Client: The target is phosphocarrier protein HPr from a Planctomycetaceae bacterium: MTAATQELPQGPGPLTARRRVVFTRASGLHLRPADQLVRRAAAFQADIWLEGPGGRASGKSLLDLMVLAAACGTMLEIEARGPDAEEAVAALAALIGTGFEASEEGGHYAR

The starting antibody Fv, numbered sequentially along each chain, is: VH: EVKLEESGGGLVQPGGSMKLSCVASGFTFSYYAMNWVRQSPEKGLDWVAEIKDKAFGSVTHYAESVKGRFTISRDDSKNSVYLQMNNLRPEDTGIYYCTPKTFQGLYWGQGTLVTVSA VL: DVVMTQTPLSLPVSLGDQASISCRSSQSLLHSGGTSYLHWFLQKPGQSPKLLIYKASNRASGVPERFSGSGSGTDFTLKISRVEAEDLGVYFCSQTLYRPQTFGGGTKLEIK

Co-folded model of the target and the binder:
């Protein structure tokens, strides 16, 4: 049945997207959640940043995110620029807001 | 190392059906929208179908030329994407590749050949 | 859909020559921050396409320095400074700003 198929958008999405999210993980933004953020962000063409009281970090740099060191209760702003910017902010906000506790598939990157 | 392995192609008569598979490794498959792109002598490279990752409801999109005949699906537990092709036409002949949407075409498999001929 | 037009369709060269391939889009591919979402691929005989240049001018990992991309907006050029035998094949441009992704018709680089 073809009626359920969605039409592709014709133009590019917004040039930038922003979304505020509260970091709710009690243990803070340590290595594991930072790594999950980097891996999630890598799936998007857009440039991605997270900003909090401690500064601004690239969402695709593990080092930047570790330096940001967000604590529980911190308001973070996610910003993305690129053709998939809206999808990028939505995905990262969901990851932050619904918790990093969802077990990631136990697989590793192939190496 | 990112790897994509397409399979399931072959010779089929017009009006026939075929299911293609693609197994991926070397990246977090469940985070990526996946595409099928085909290559034919007549039309060159053209996009066929997309399936978004689970975070976006695994929503599907299709090129106009295949709507109603092709169905893309995925199984994240097997790192796999599929293309069910029904009512095949000679113009569907080509090499079919699966690609992660947002790598900007960085990774392609070897492709699987589909030949639709009487 | 955004139409991608490549010229020439066939480009015969001698080894060591400079080669230049043009790609033109029906719509501007320029996006925020001055980035053009135009990419170049090489398909060697019997192989799948492989990325050479992304976002108009950035060489993909492992791509020799003799490949360079230039251009912005609607007009783009891929240049090979000294053609080697391993460079033979079909070159494609592609855009990822507008949906769906679309591809140029290809330019076959071949030895005279």

Consultant: All structures and changes in binding here are computed predictions, with no measurement to confirm them.

Client: What does VL L97M do? Leu97, in CDR-L3, rests against the target's Pro12 and Pro83.

Consultant: Predicted affinity is higher, and this design becomes the reference. Met97 keeps the Pro12 contact but loses Pro83. A flexible hydrophobic side chain may fit these loops more comfortably, though the contacts alone don't explain the gain.

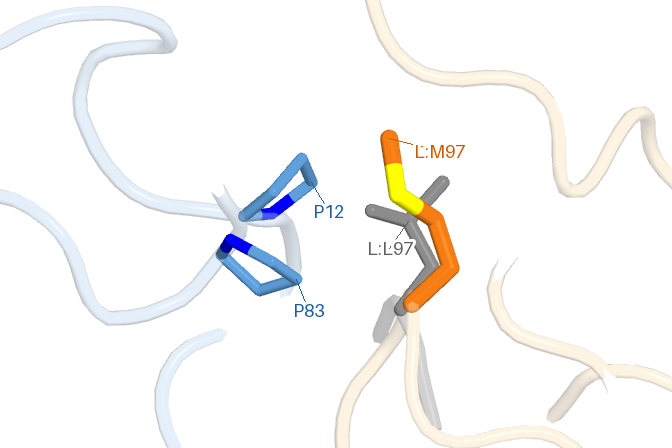
VL L97M by target Pro12 and Pro83, with the old side chain gray, the new one orange and target residues blue. Each close-up shows one of several predicted models, with close polar atoms joined by dashes; the text goes by what most predictions agree on, which may be fewer bonds.

Client: What about VH Y31R and A55I with VL H31R and Y98L? VH Tyr31 lies against target Arg39 and Arg40, hydrogen-bonding to Gln36 and, through its backbone, to Arg40, which VH Ala55 grazes. VL His31 touches target Leu15, Arg81 and Gly82, and VL Tyr98 covers Gly11 and Pro12.

Consultant: Computed binding goes down sharply, and no reliable pose emerges. Both new arginines replace residues that face target arginines, so repulsion is plausible, but no edit can be singled out.

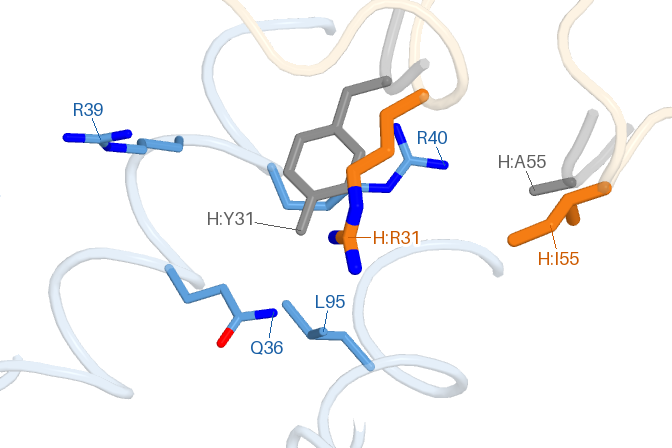
VH Y31R and A55I overlaid on the reference pose, with target Gln36, Arg39, Arg40 and Leu95.

Client: And VH Y32G alone? Tyr32, in CDR-H1, sits against the target's helical Ala42 and Ala43.

Consultant: That is a large predicted loss, with no dependable model of the complex. Glycine probably leaves the two small alanines uncovered, and it may also loosen the binder's loop.

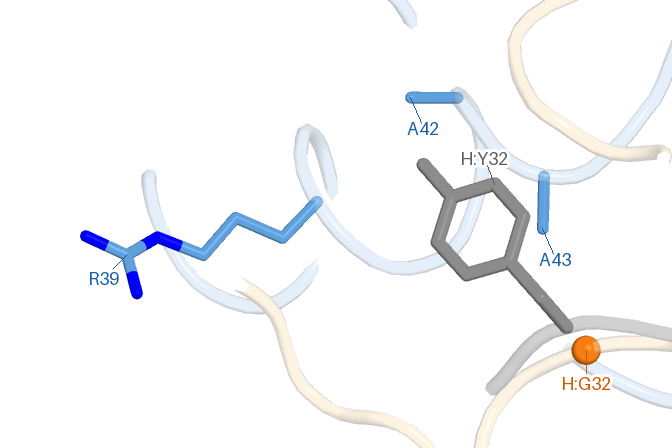
VH Y32G overlaid on the reference pose, with target Arg39, Ala42 and Ala43.

Client: How does VL Y98H fare? Tyr98, in CDR-L3, lies over target Gly11 and Pro12.

Consultant: It is predicted to be neutral, so the reference stays. The binder shifts, and His98 makes no lasting contact, which suggests that the tyrosine's packing contributes little.

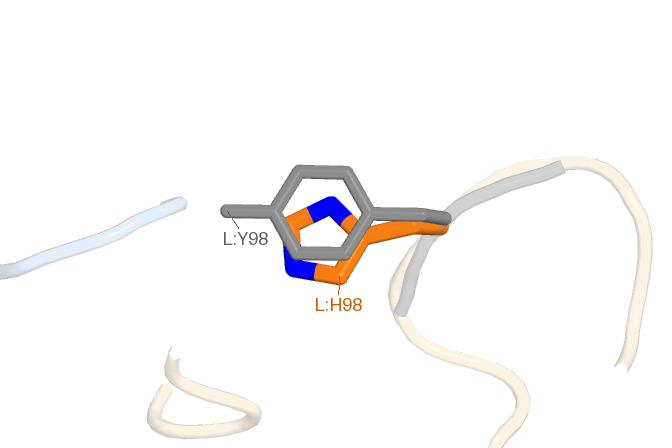
VL Y98H with the earlier binder overlaid on the new pose, and no target residue near enough to draw.

Client: And VL Y98R, replacing the same ring over that glycine and proline?

Consultant: Predicted affinity is about the same. Arg98 only brushes target Gln10, Gly11 and Pro12. This uncharged stretch of loop seems to tolerate quite different neighbors.

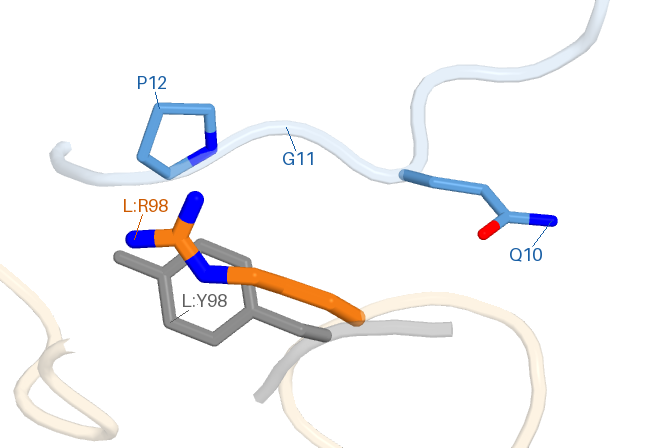
VL Y98R beside target Gln10, Gly11 and Pro12.

Client: Suppose VH Y31W and Y32R come with VL S32I and Y98F. The VH tyrosines cover target Gln36, Arg39, Arg40, Ala42 and Ala43, VL Ser32 grazes Leu15, and VL Tyr98 meets Gly11 and Pro12.

Consultant: Computed binding holds level, and none of these edits is kept. VH Trp31 retains both target arginines and the backbone bond, trading the Gln36 hydrogen bond for contact with Leu95. VH Arg32 touches only Ala43. VL Ile32 settles against target Leu15, and VL Phe98 adds Gln10. Gains and losses may cancel, but in this company VH position 32 apparently needs no ring.

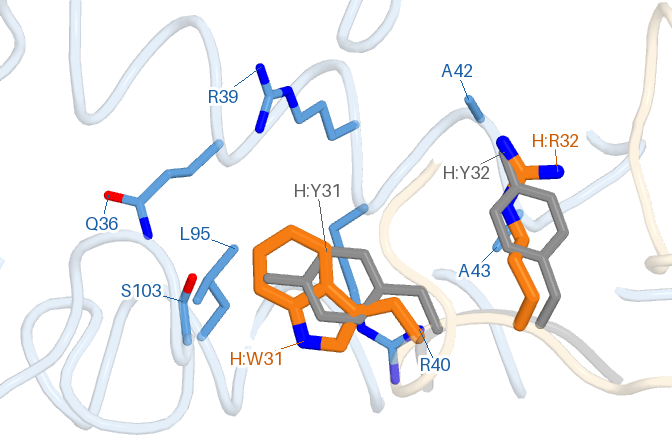
VH Y31W and Y32R with target residues including Gln36, Arg39, Arg40, Ala42, Ala43 and Leu95.

Client: What happens with VH D53F? Asp53, in CDR-H2, forms a salt bridge with target Arg40.

Consultant: Predicted affinity decreases. Phe53 finds target Phe44, Glu87 and Ala91, but the binder shifts: VH Tyr31 loses Gln36 and Arg39, and VH Tyr32 loses Ala42. The salt bridge probably helps position the binder on this helix, and the new packing doesn't make up for it.

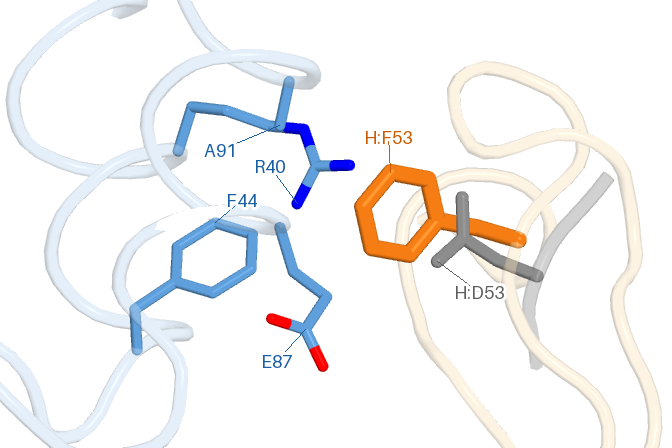
VH D53F with target Arg40, Phe44, Glu87 and Ala91.

Client: What of VL H31D? His31, in CDR-L1, hydrogen-bonds to the backbone of target Leu15 and lies against Leu15, Arg81 and Gly82.

Consultant: The edit is predicted to be beneficial and joins L97M in the reference. Asp31 touches only target Arg81, while VH Thr102 picks up a hydrogen bond to the backbone of Ala43. A negative charge likely suits the arginine's surroundings, although no salt bridge is modelled.

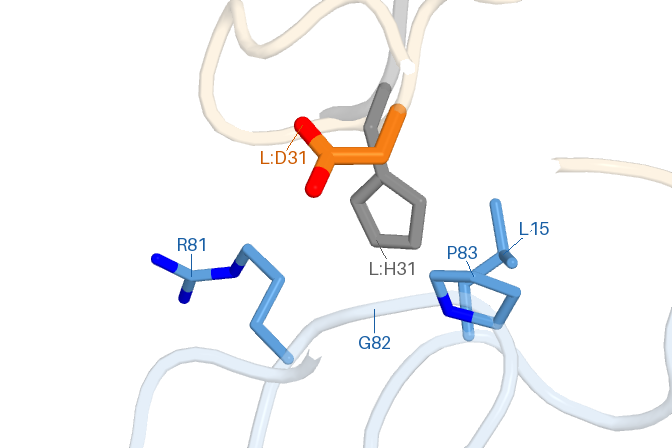
VL H31D with target Leu15, Arg81, Gly82 and Pro83.

Client: And VL S32N next door? Ser32 only skims target Leu15, Thr16 and Arg81.

Consultant: There is no predicted gain or loss, so serine stays. Asn32 hydrogen-bonds to target Thr16 and leans on Arg81. Such a bond may simply replace one to water.

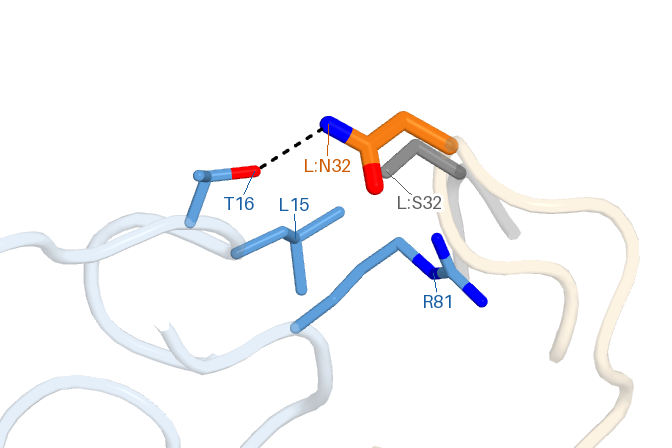
VL S32N with target Leu15, Thr16 and Arg81.

Client: How about VH K101R? Lys101, in CDR-H3, just reaches target Glu87.

Consultant: Predicted affinity is essentially unchanged, as is the reference. Arg101 forms a salt bridge with Glu87, and VH His61 and VL Arg99 gain contact with target Leu8. The charge is the same as before, and the cost of shedding water may offset the closer pairing.

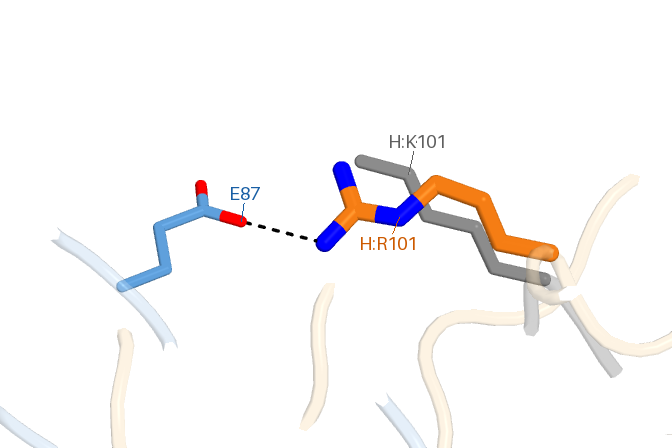
VH K101R beside target Glu87.

Client: What about VH F103Y? Phe103, also in CDR-H3, has no consistent contact with the target.

Consultant: It is predicted to be neutral and isn't adopted. Tyr103 makes no consistent contact either, so its hydroxyl seems to have nothing to engage.

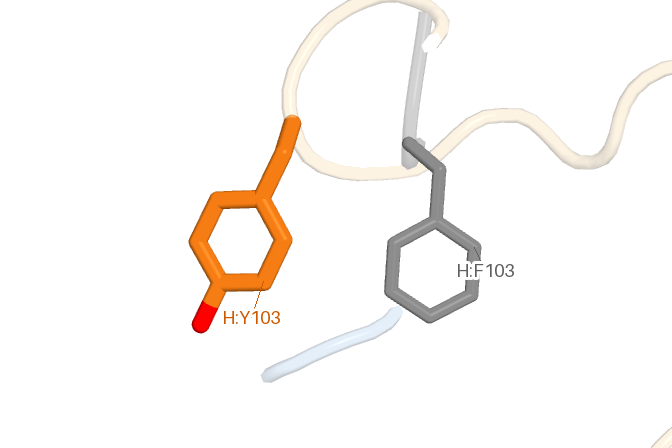
VH F103Y, with no target residue near enough to draw.

Client: What if VH A55L is combined with VH K101R, VH F103Y and VL S32N? Ala55, in CDR-H2, grazes target Arg40. Lys101 is barely at Glu87, Phe103 has no regular partner, and Ser32 skims Leu15, Thr16 and Arg81.

Consultant: Predicted affinity increases, and all four edits enter the reference. VH Leu55 lies against the target's helical Ala91 and Ala94, and neighboring VH Phe56 gains Ala90. VH Tyr103 now meets target Gln45, while VH Arg101 only brushes Ala43 and VL Asn32 only Leu15. VH Thr102 loses its hydrogen bond to Ala43.

The other three edits are neutral singly, which points toward the leucine covering a hydrophobic patch. But A55L never appears alone, so the gain may need the combination.

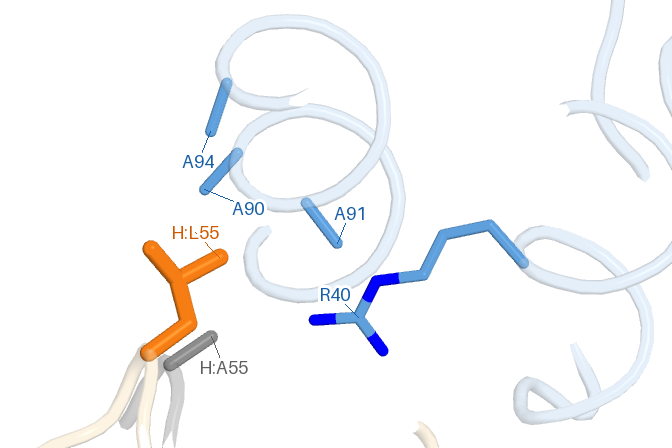
VH A55L with target Arg40, Ala90, Ala91 and Ala94.

Client: How do VH T28K and Y31A do with VL G33E and T96D? VH Thr28 grazes target Arg39 and Glu104, and VH Tyr31 lies on Arg39 and Arg40. VL Gly33 is just within reach of target Arg81, and VL Thr96 hydrogen-bonds to Gln45 through side chain and backbone.

Consultant: The set is predicted to be strongly deleterious, and its pose is too uncertain to read. Removing the ring from the target arginines or disturbing the Gln45 bonds could be responsible, but the effects can't be separated.

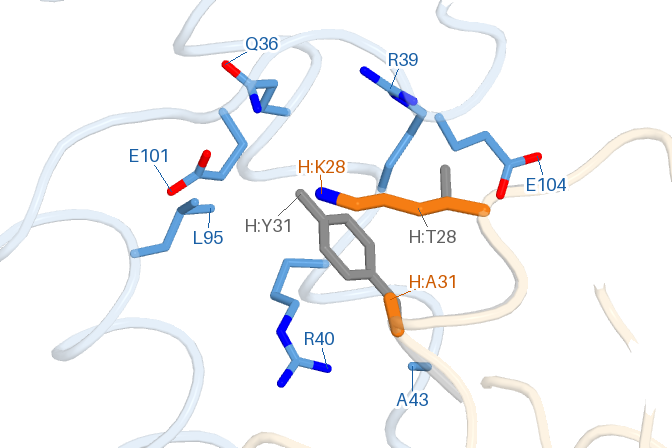
VH Y31A and T28K overlaid on the reference pose, with target residues including Arg39, Arg40 and Glu104.

Client: And VH G26D and Y31L with VL G33R and Y37R? VH Gly26 has no stable contact, and VH Tyr31 covers target Arg39 and Arg40. VL Gly33 grazes target Arg81, and VL Tyr37 rests on Gln45 and Pro83.

Consultant: Predicted affinity is far lower, and the binder moves. VH Asp26 finds no partner, and VH Leu31 keeps target Arg40 but loses Arg39. VL Arg33 reaches target Trp49, while VL Arg37 pairs with Asp47 and hydrogen-bonds to the Gln45 backbone. However, VL Lys55 and Thr96 each lose a hydrogen bond to Gln45. The new contacts seem to come at the expense of the established fit, though no one edit is isolated.

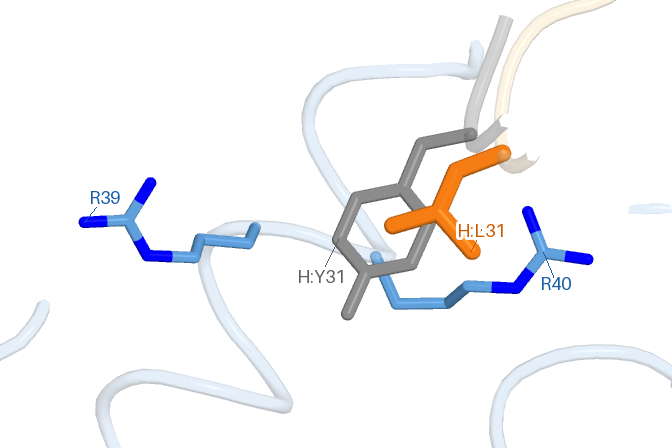
VH Y31L with the earlier binder overlaid on the new pose, beside target Arg39 and Arg40.

Client: Which design is best overall?

Consultant: The one carrying VH A55L, K101R and F103Y with VL H31D, S32N and L97M. Its predicted affinity is far higher than at the start, and its interface is confidently modelled.

Its sequence is: VH: EVKLEESGGGLVQPGGSMKLSCVASGFTFSYYAMNWVRQSPEKGLDWVAEIKDKLFGSVTHYAESVKGRFTISRDDSKNSVYLQMNNLRPEDTGIYYCTPRTYQGLYWGQGTLVTVSA VL: DVVMTQTPLSLPVSLGDQASISCRSSQSLLDNGGTSYLHWFLQKPGQSPKLLIYKASNRASGVPERFSGSGSGTDFTLKISRVEAEDLGVYFCSQTMYRPQTFGGGTKLEIK

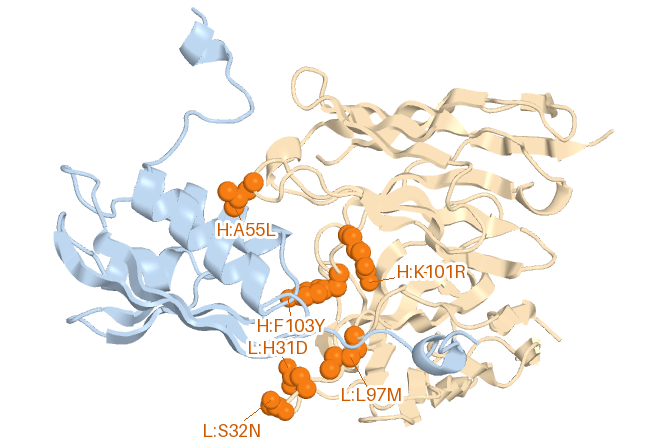
The final complex, with the target pale blue, the binder pale orange and changed side chains as orange spheres.

Client: So what does this target want from a binder?

Consultant: Along the target helix from Arg39 to Ala43, the predictions favor an acid at VH 53 to pair with Arg40 and a substantial side chain at VH 32. A large aromatic at VH 31 also looks preferable, though that evidence comes only from combined edits.

On the target's other helix, the best model has VH Lys52 paired with Glu87, and hydrophobic VH Leu55 and Phe56 covering Ala90, Ala91 and Ala94. Target Gln45 is held by hydrogen bonds from VL Thr96 and Lys55 and by the rings of VL Tyr37 and VH Tyr103. The predictions also favor aspartate at VL 31, near target Arg81, and methionine at VL 97, which in that model touches Pro12, Leu15 and Pro83. VL 98 appears permissive.

They argue against glycine at VH 32, against trading the Arg40 salt bridge for bulk and, more tentatively, against placing positive charges beside target arginines or disturbing the contacts around Gln45. An extra hydrogen bond or salt bridge does not by itself ensure a predicted gain.